Client: The target is a KH domain-containing protein from Candidatus Bathyarchaeota archaeon, and the binder covers a patch where helices meet a strand and neighboring loops. The binder is an 88-residue minibinder. These are the starting sequences.
Target: MKSGDISGIDLKVARLLLSLEERYPSLQNVFFHRAVDAGGTLAIVVGPGDVPRLLGYGGKIIRAISEATGKSVRVLEFGVDDRRFLEDLFAPLSIVTINTIWLPDGSTETRVILRRRRGSQLPFDLKTLKEIASKIRSITLRVELTD
Starting binder: SERFKRIAREARRVLERVLHIGGGSDNARMARILAQLALSALDDEERLRVILEDLLDTLEDNAEETEDEEAREQAREFAERVREILEQ
What does the binder meet there?

Consultant: Structures and rankings alike are computed by a model, not measured. In the modelled complex, the target offers a greasy strip, Leu11, Ala14 and Leu18, edged by charged Asp10, Arg15 and Glu21. Beside it lie the loop residues Ile6, Ser7, Val30, Phe31 and Phe32, and the strand residues His33 and Arg34. The binder answers with helices 2 and 3. On helix 2, Met30 and Ile33 cover the greasy strip and Ser40 rests against His33. On helix 3, Val50 sits over Ser7, while Asp54 touches Leu11 and forms a salt bridge with Arg15.

Client: The first candidate puts leucine in place of the binder's Gln36, on helix 2. How does it fare?

Consultant: It ranks far worse, so the incumbent stays the starting design. Gln36 lies against target Phe31, and its side chain hydrogen-bonds to the backbone of Phe32. With Leu36 the model no longer settles on a binding arrangement. Leucine is similar in size but cannot make that hydrogen bond, which probably matters here.

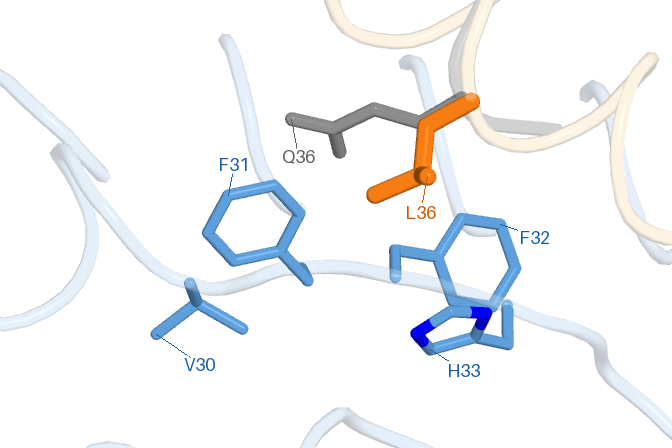
Leucine in place of Gln36, with the old side chain in gray, the new one in orange and target residues Val30, Phe31, Phe32 and His33 in blue. Throughout, dashed lines are the polar contacts of just the one model drawn; the text follows the consensus of the predictions, so the two can differ.

Client: And phenylalanine in place of Leu37, the next residue along?

Consultant: The calculation strongly disfavors it, and the incumbent is unchanged. Leu37 packs against target Asp10 and Phe32; the Phe37 candidate yields no dependable pose. Phenylalanine is just as greasy but bulkier, so a likely reading is that the space is too small for the ring.

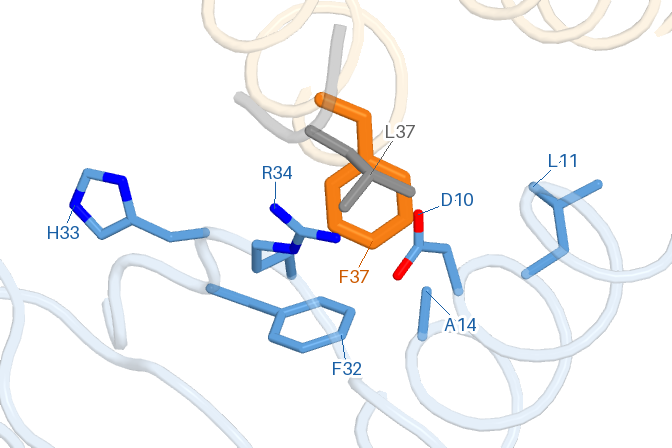
Phenylalanine in place of Leu37, near target residues Asp10, Leu11, Ala14, Phe32, His33 and Arg34.

Client: Back at Gln36, what about tyrosine, which keeps a polar group?

Consultant: This candidate also ranks far worse and is dropped. The model finds no convincing placement in which Tyr36 replaces glutamine's contacts with Phe31 and the Phe32 backbone. Tyrosine can hydrogen-bond, but it is much larger, so polarity alone does not seem to be enough.

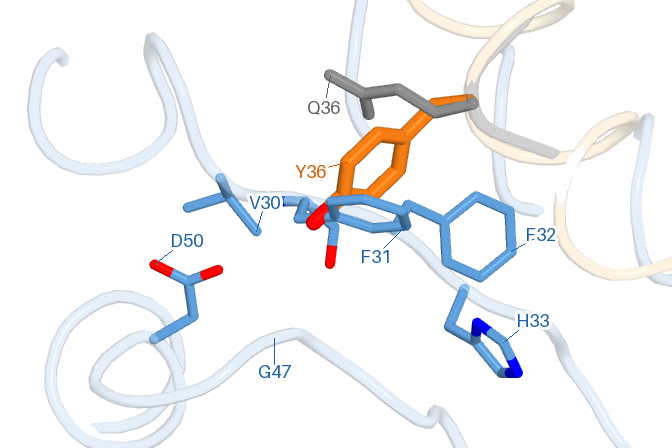
Tyrosine in place of Gln36, laid onto the earlier design's pose, near target residues Val30, Phe31, Phe32, His33, Gly47 and Asp50.

Client: Arg29 is also on helix 2. What does glutamine do in its place?

Consultant: The modelled interface deteriorates badly, and the incumbent holds. Arg29 packs on target Leu18, hydrogen-bonds to that residue's backbone and pairs its positive charge with Glu21. Gln29 leaves the prediction without a clear binding mode. Glutamine is polar but uncharged, so the missing salt bridge is a plausible cause.

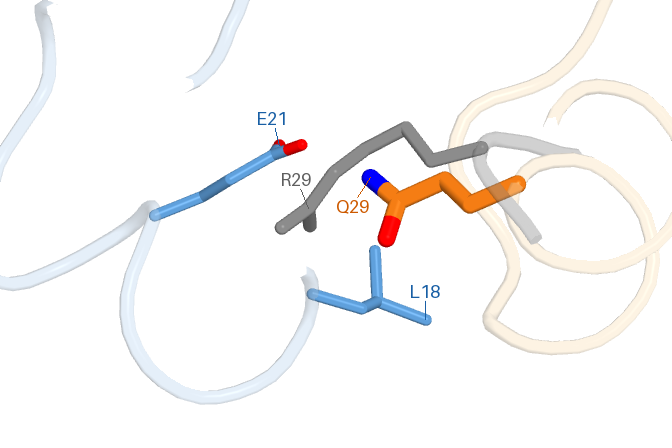
Glutamine in place of Arg29, near target residues Leu18 and Glu21.

Client: Would methionine in place of Arg29 make better use of Leu18?

Consultant: No, it is disfavored by a wide margin too, and is not carried forward. Methionine could in principle suit Leu18, yet the pose is again unreliable. It has no charge to offer Glu21, which fits the glutamine result.

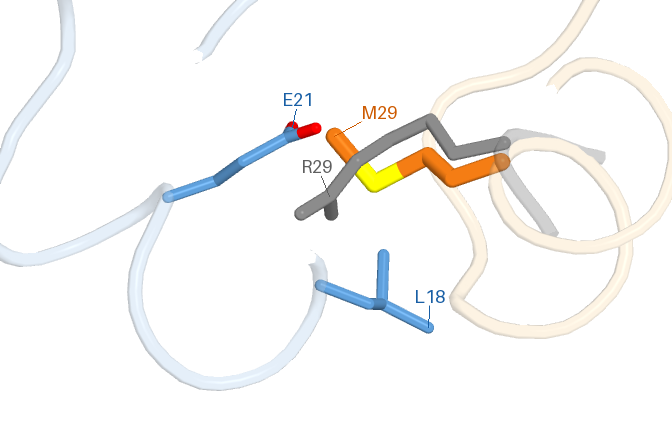
Methionine in place of Arg29, near target residues Leu18 and Glu21.

Client: On helix 3, consider glutamine in place of Arg47.

Consultant: It ranks far worse, leaving the incumbent as it was. Arg47 forms a salt bridge with target Asp10, although it also sits near Arg34, which carries the same charge. The model does not place the Gln47 candidate with any certainty. Losing the attraction to Asp10 probably outweighs any relief from Arg34.

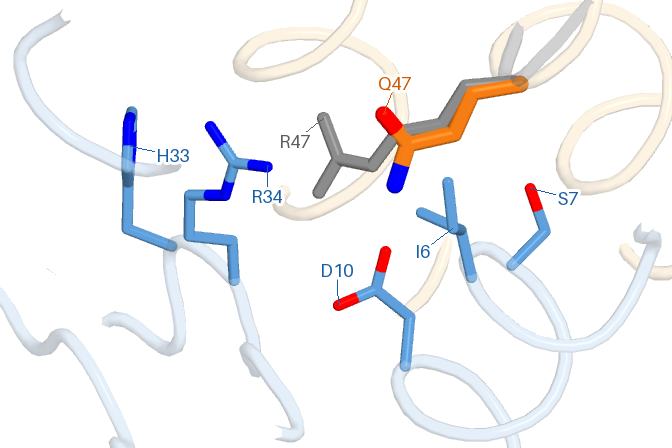
Glutamine in place of Arg47, laid onto the earlier design's pose, near target residues Ile6, Ser7, Asp10, His33 and Arg34.

Client: If Leu37 is trimmed to alanine, what happens?

Consultant: The candidate ranks worse, though not drastically, and is set aside. Here the pose is clear: Ala37 still meets target Phe32 but no longer reaches Asp10. Elsewhere, Arg29 loses its hydrogen bond to the Leu18 backbone and Asp54 its salt bridge with Arg15, while Ile33 gains contact with Phe32 and Arg47 with Arg34. The small side chain probably fills the site too poorly.

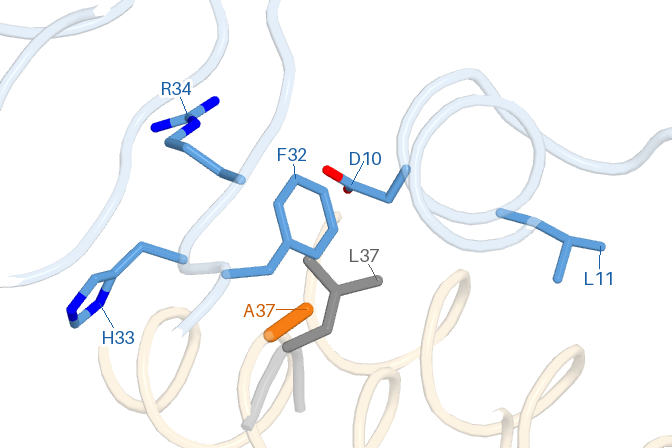
Alanine in place of Leu37, near target residues Asp10, Leu11, Phe32, His33 and Arg34.

Client: Asparagine in place of Leu37 keeps more bulk than alanine. Does that help?

Consultant: It ranks far worse, and the incumbent remains. The model cannot commit to a pose for Asn37, so its contacts cannot be read. Asparagine is close to leucine in size but polar, which suggests that this spot beside Phe32 wants a greasy side chain.

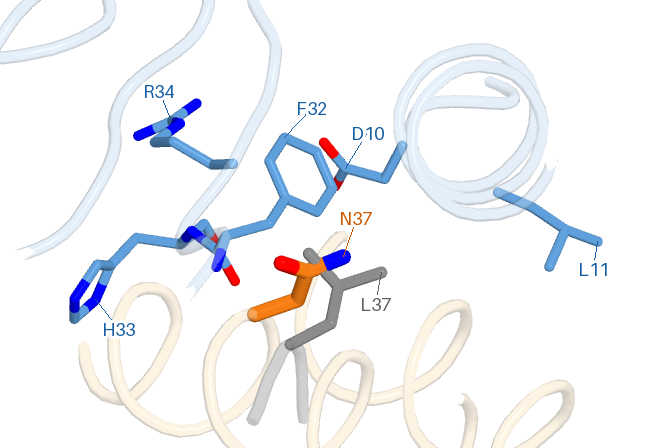
Asparagine in place of Leu37, near target residues Asp10, Leu11, Phe32, His33 and Arg34.

Client: What about lysine in place of Leu37, given that Asp10 is nearby?

Consultant: The calculation disfavors it heavily, and nothing is carried forward. No trustworthy pose shows Lys37 pairing with Asp10. A long, charged chain is a poor match for a place where leucine packs on Phe32, and Arg34 nearby has the same charge.

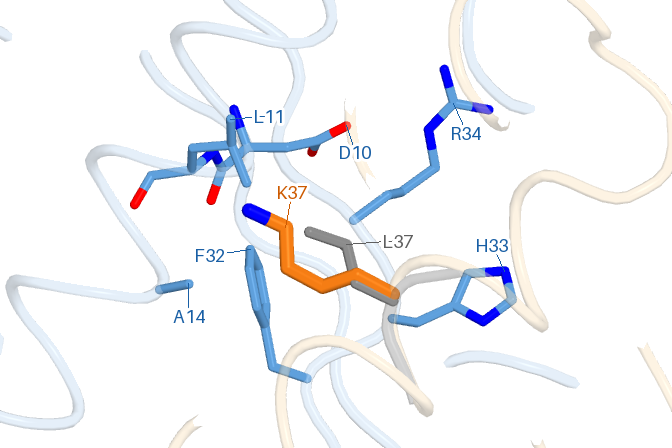
Lysine in place of Leu37, laid onto the earlier design's pose, near target residues Asp10, Leu11, Ala14, Phe32, His33 and Arg34.

Client: Asp26 is on helix 2, at the rim. Consider glutamate in its place.

Consultant: This candidate ranks better and becomes the incumbent. The contacts do not explain why. Asp26 makes only slight contact with target Leu18, and so does Glu26, while Arg29 even loses its hydrogen bond to the Leu18 backbone. The mutation keeps the negative charge and lengthens the side chain.

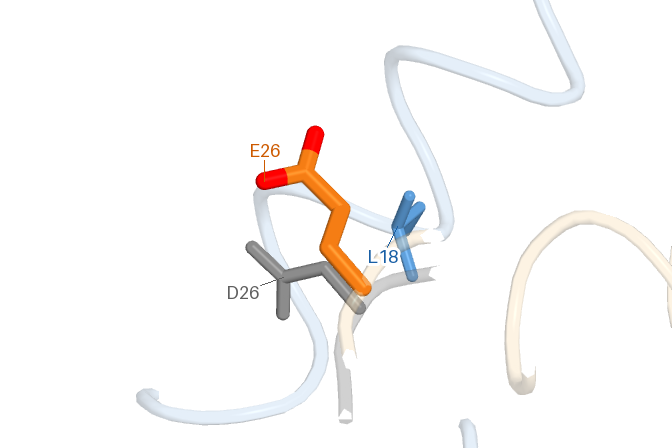
Glutamate in place of Asp26, near target residue Leu18.

Client: On that new incumbent, what does isoleucine do in place of Leu37?

Consultant: The modelled interface improves, and Ile37 joins Glu26 in the incumbent. Both leucine and isoleucine pack on target Asp10 and Phe32, so the listed contacts do not account for the gain. Isoleucine has the same size and greasiness but branches closer to the backbone; that shape may suit the site slightly better.

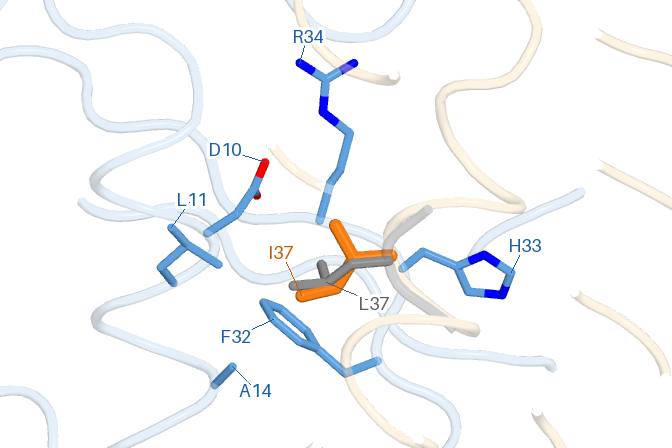
Isoleucine in place of Leu37, near target residues Asp10, Leu11, Ala14, Phe32, His33 and Arg34.

Client: With both mutations in place, is tyrosine at Gln36 worth another look?

Consultant: It ranks far worse again, and the incumbent keeps Gln36. As in the earlier background, Tyr36 leaves the model without a firm pose, whereas glutamine touches Phe31 and hydrogen-bonds to the Phe32 backbone. Tyrosine's size remains the likeliest objection.

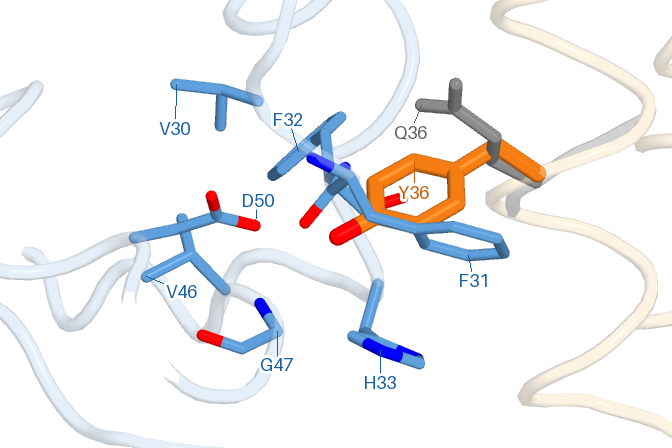
Tyrosine in place of Gln36, laid onto the earlier design's pose, near target residues Val30, Phe31, Phe32, His33, Val46, Gly47 and Asp50.

Client: On helix 3, consider glutamate in place of Asp54.

Consultant: It is favored by the calculation, and Glu54 enters the incumbent. Aspartate and glutamate alike pack on target Leu11 and form a salt bridge with Arg15. The charge is preserved and the chain is longer, which may ease the reach to Arg15, but the contact list itself shows no difference.

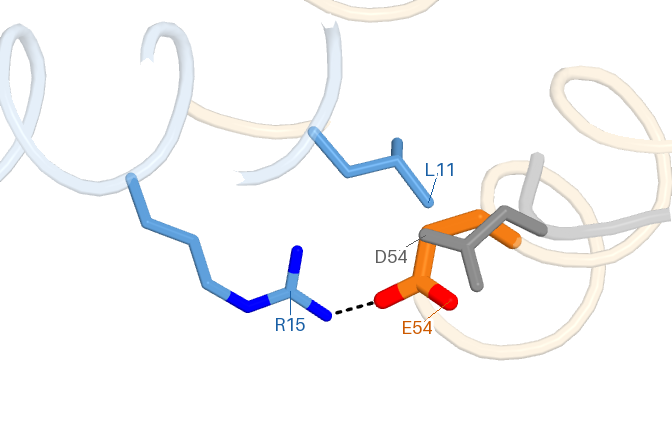
Glutamate in place of Asp54, near target residues Leu11 and Arg15.

Client: Now tyrosine in place of Met30, in the middle of the greasy strip?

Consultant: It ranks about level with the incumbent, which therefore stays. Met30 packs on target Ala14 and Leu18; Tyr30 keeps both, and adds packing and a hydrogen bond to Arg15. Glu26 also gains contact with Leu18, and Arg47 with Ile6. Against that, Val50 lets go of Ile6, and Ile51 of Ser7 and Leu11. The gains and losses may roughly cancel.

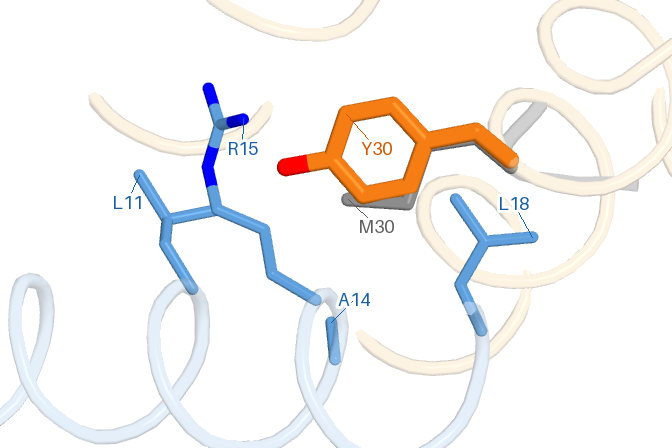
Tyrosine in place of Met30, near target residues Leu11, Ala14, Arg15 and Leu18.

Client: What does methionine do in place of Arg47?

Consultant: The candidate ranks far worse and is discarded. Arg47's salt bridge with Asp10 has no counterpart in methionine, and the predicted pose is not credible. As with glutamine, removing the positive charge is the probable fault, even with Arg34 close by.

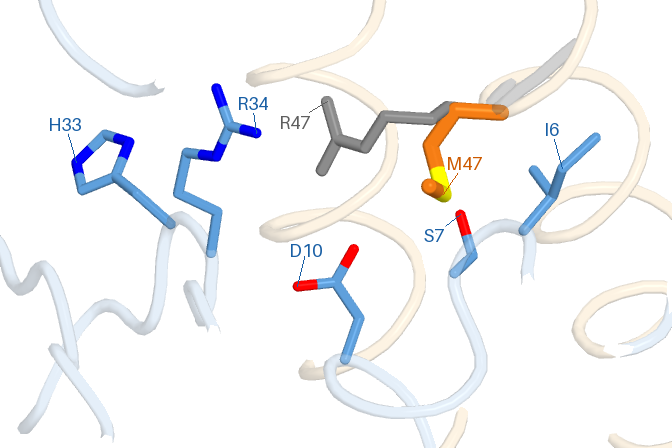
Methionine in place of Arg47, laid onto the earlier design's pose, near target residues Ile6, Ser7, Asp10, His33 and Arg34.

Client: Its neighbor is Glu46. What about alanine there?

Consultant: The ranking barely moves, so the incumbent is kept. Glu46 packs on target Ile6, and Ala46 still does. Neither the charge nor the extra length seems to matter much at this position.

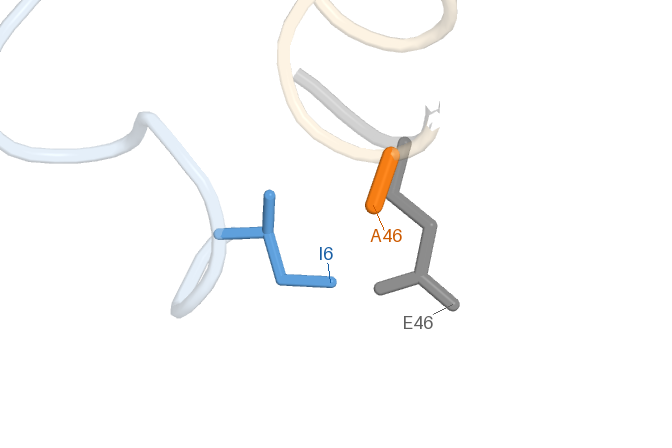
Alanine in place of Glu46, near target residue Ile6.

Client: And asparagine in place of Arg47?

Consultant: It ranks far worse, and the incumbent stands. This time the pose is readable: Asn47 packs on target Ser7 and hydrogen-bonds to its backbone, but the salt bridge with Asp10 is gone. Glu46 and Val50 also lose Ile6, and Ile51 loses Ser7. The new hydrogen bond apparently does not make up for the lost charge pairing and packing.

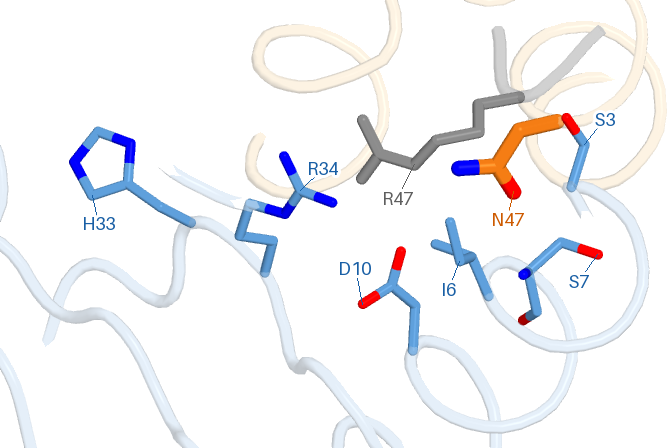
Asparagine in place of Arg47, near target residues Ser3, Ile6, Ser7, Asp10, His33 and Arg34.

Client: Which design is best overall?

Consultant: The one carrying glutamate in place of Asp26, isoleucine in place of Leu37 and glutamate in place of Asp54. It ranks far better than the starting design, and its predicted pose is confident.
Final binder: SERFKRIAREARRVLERVLHIGGGSENARMARILAQIALSALDDEERLRVILEELLDTLEDNAEETEDEEAREQAREFAERVREILEQ

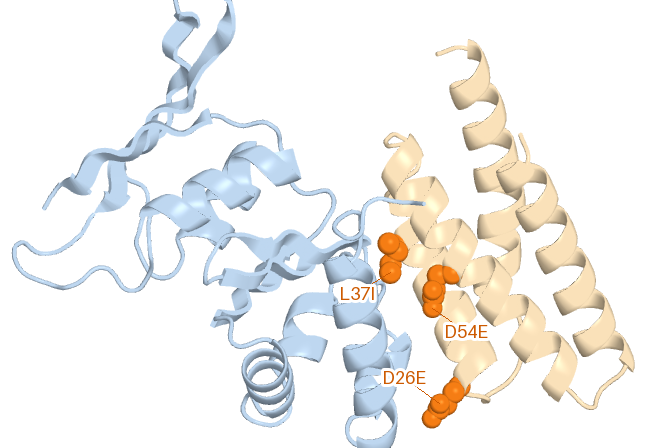
The whole final complex, with the target in pale blue, the binder in pale orange, and Glu26, Ile37 and Glu54 as orange spheres.

Client: So what does this target want from a binder?

Consultant: The predictions favor charge at the edges and a close greasy fit between them. Arg29 and Arg47 should stay positive, facing Glu21 and Asp10: every uncharged replacement tried at either position ranks far worse. Position 54 suits a negative side chain facing Arg15, with glutamate preferred to aspartate; no uncharged residue was tried there.

Position 36 favors glutamine, which both touches Phe31 and hydrogen-bonds to the Phe32 backbone. Leucine lacks the hydrogen bond and tyrosine is probably too large. Position 37, against Asp10 and Phe32, wants a mid-sized aliphatic side chain, isoleucine ahead of leucine. Alanine is too small, while phenylalanine, asparagine and lysine fare much worse, so avoid aromatic bulk, polarity and charge there.

Other positions are more forgiving. Met30 can become tyrosine, and Glu46 alanine, with little predicted change. Glutamate at position 26 is favored, but for no reason the contacts reveal, so it is a weaker guide to other designs. Whether any of these candidates really binds remains unknown.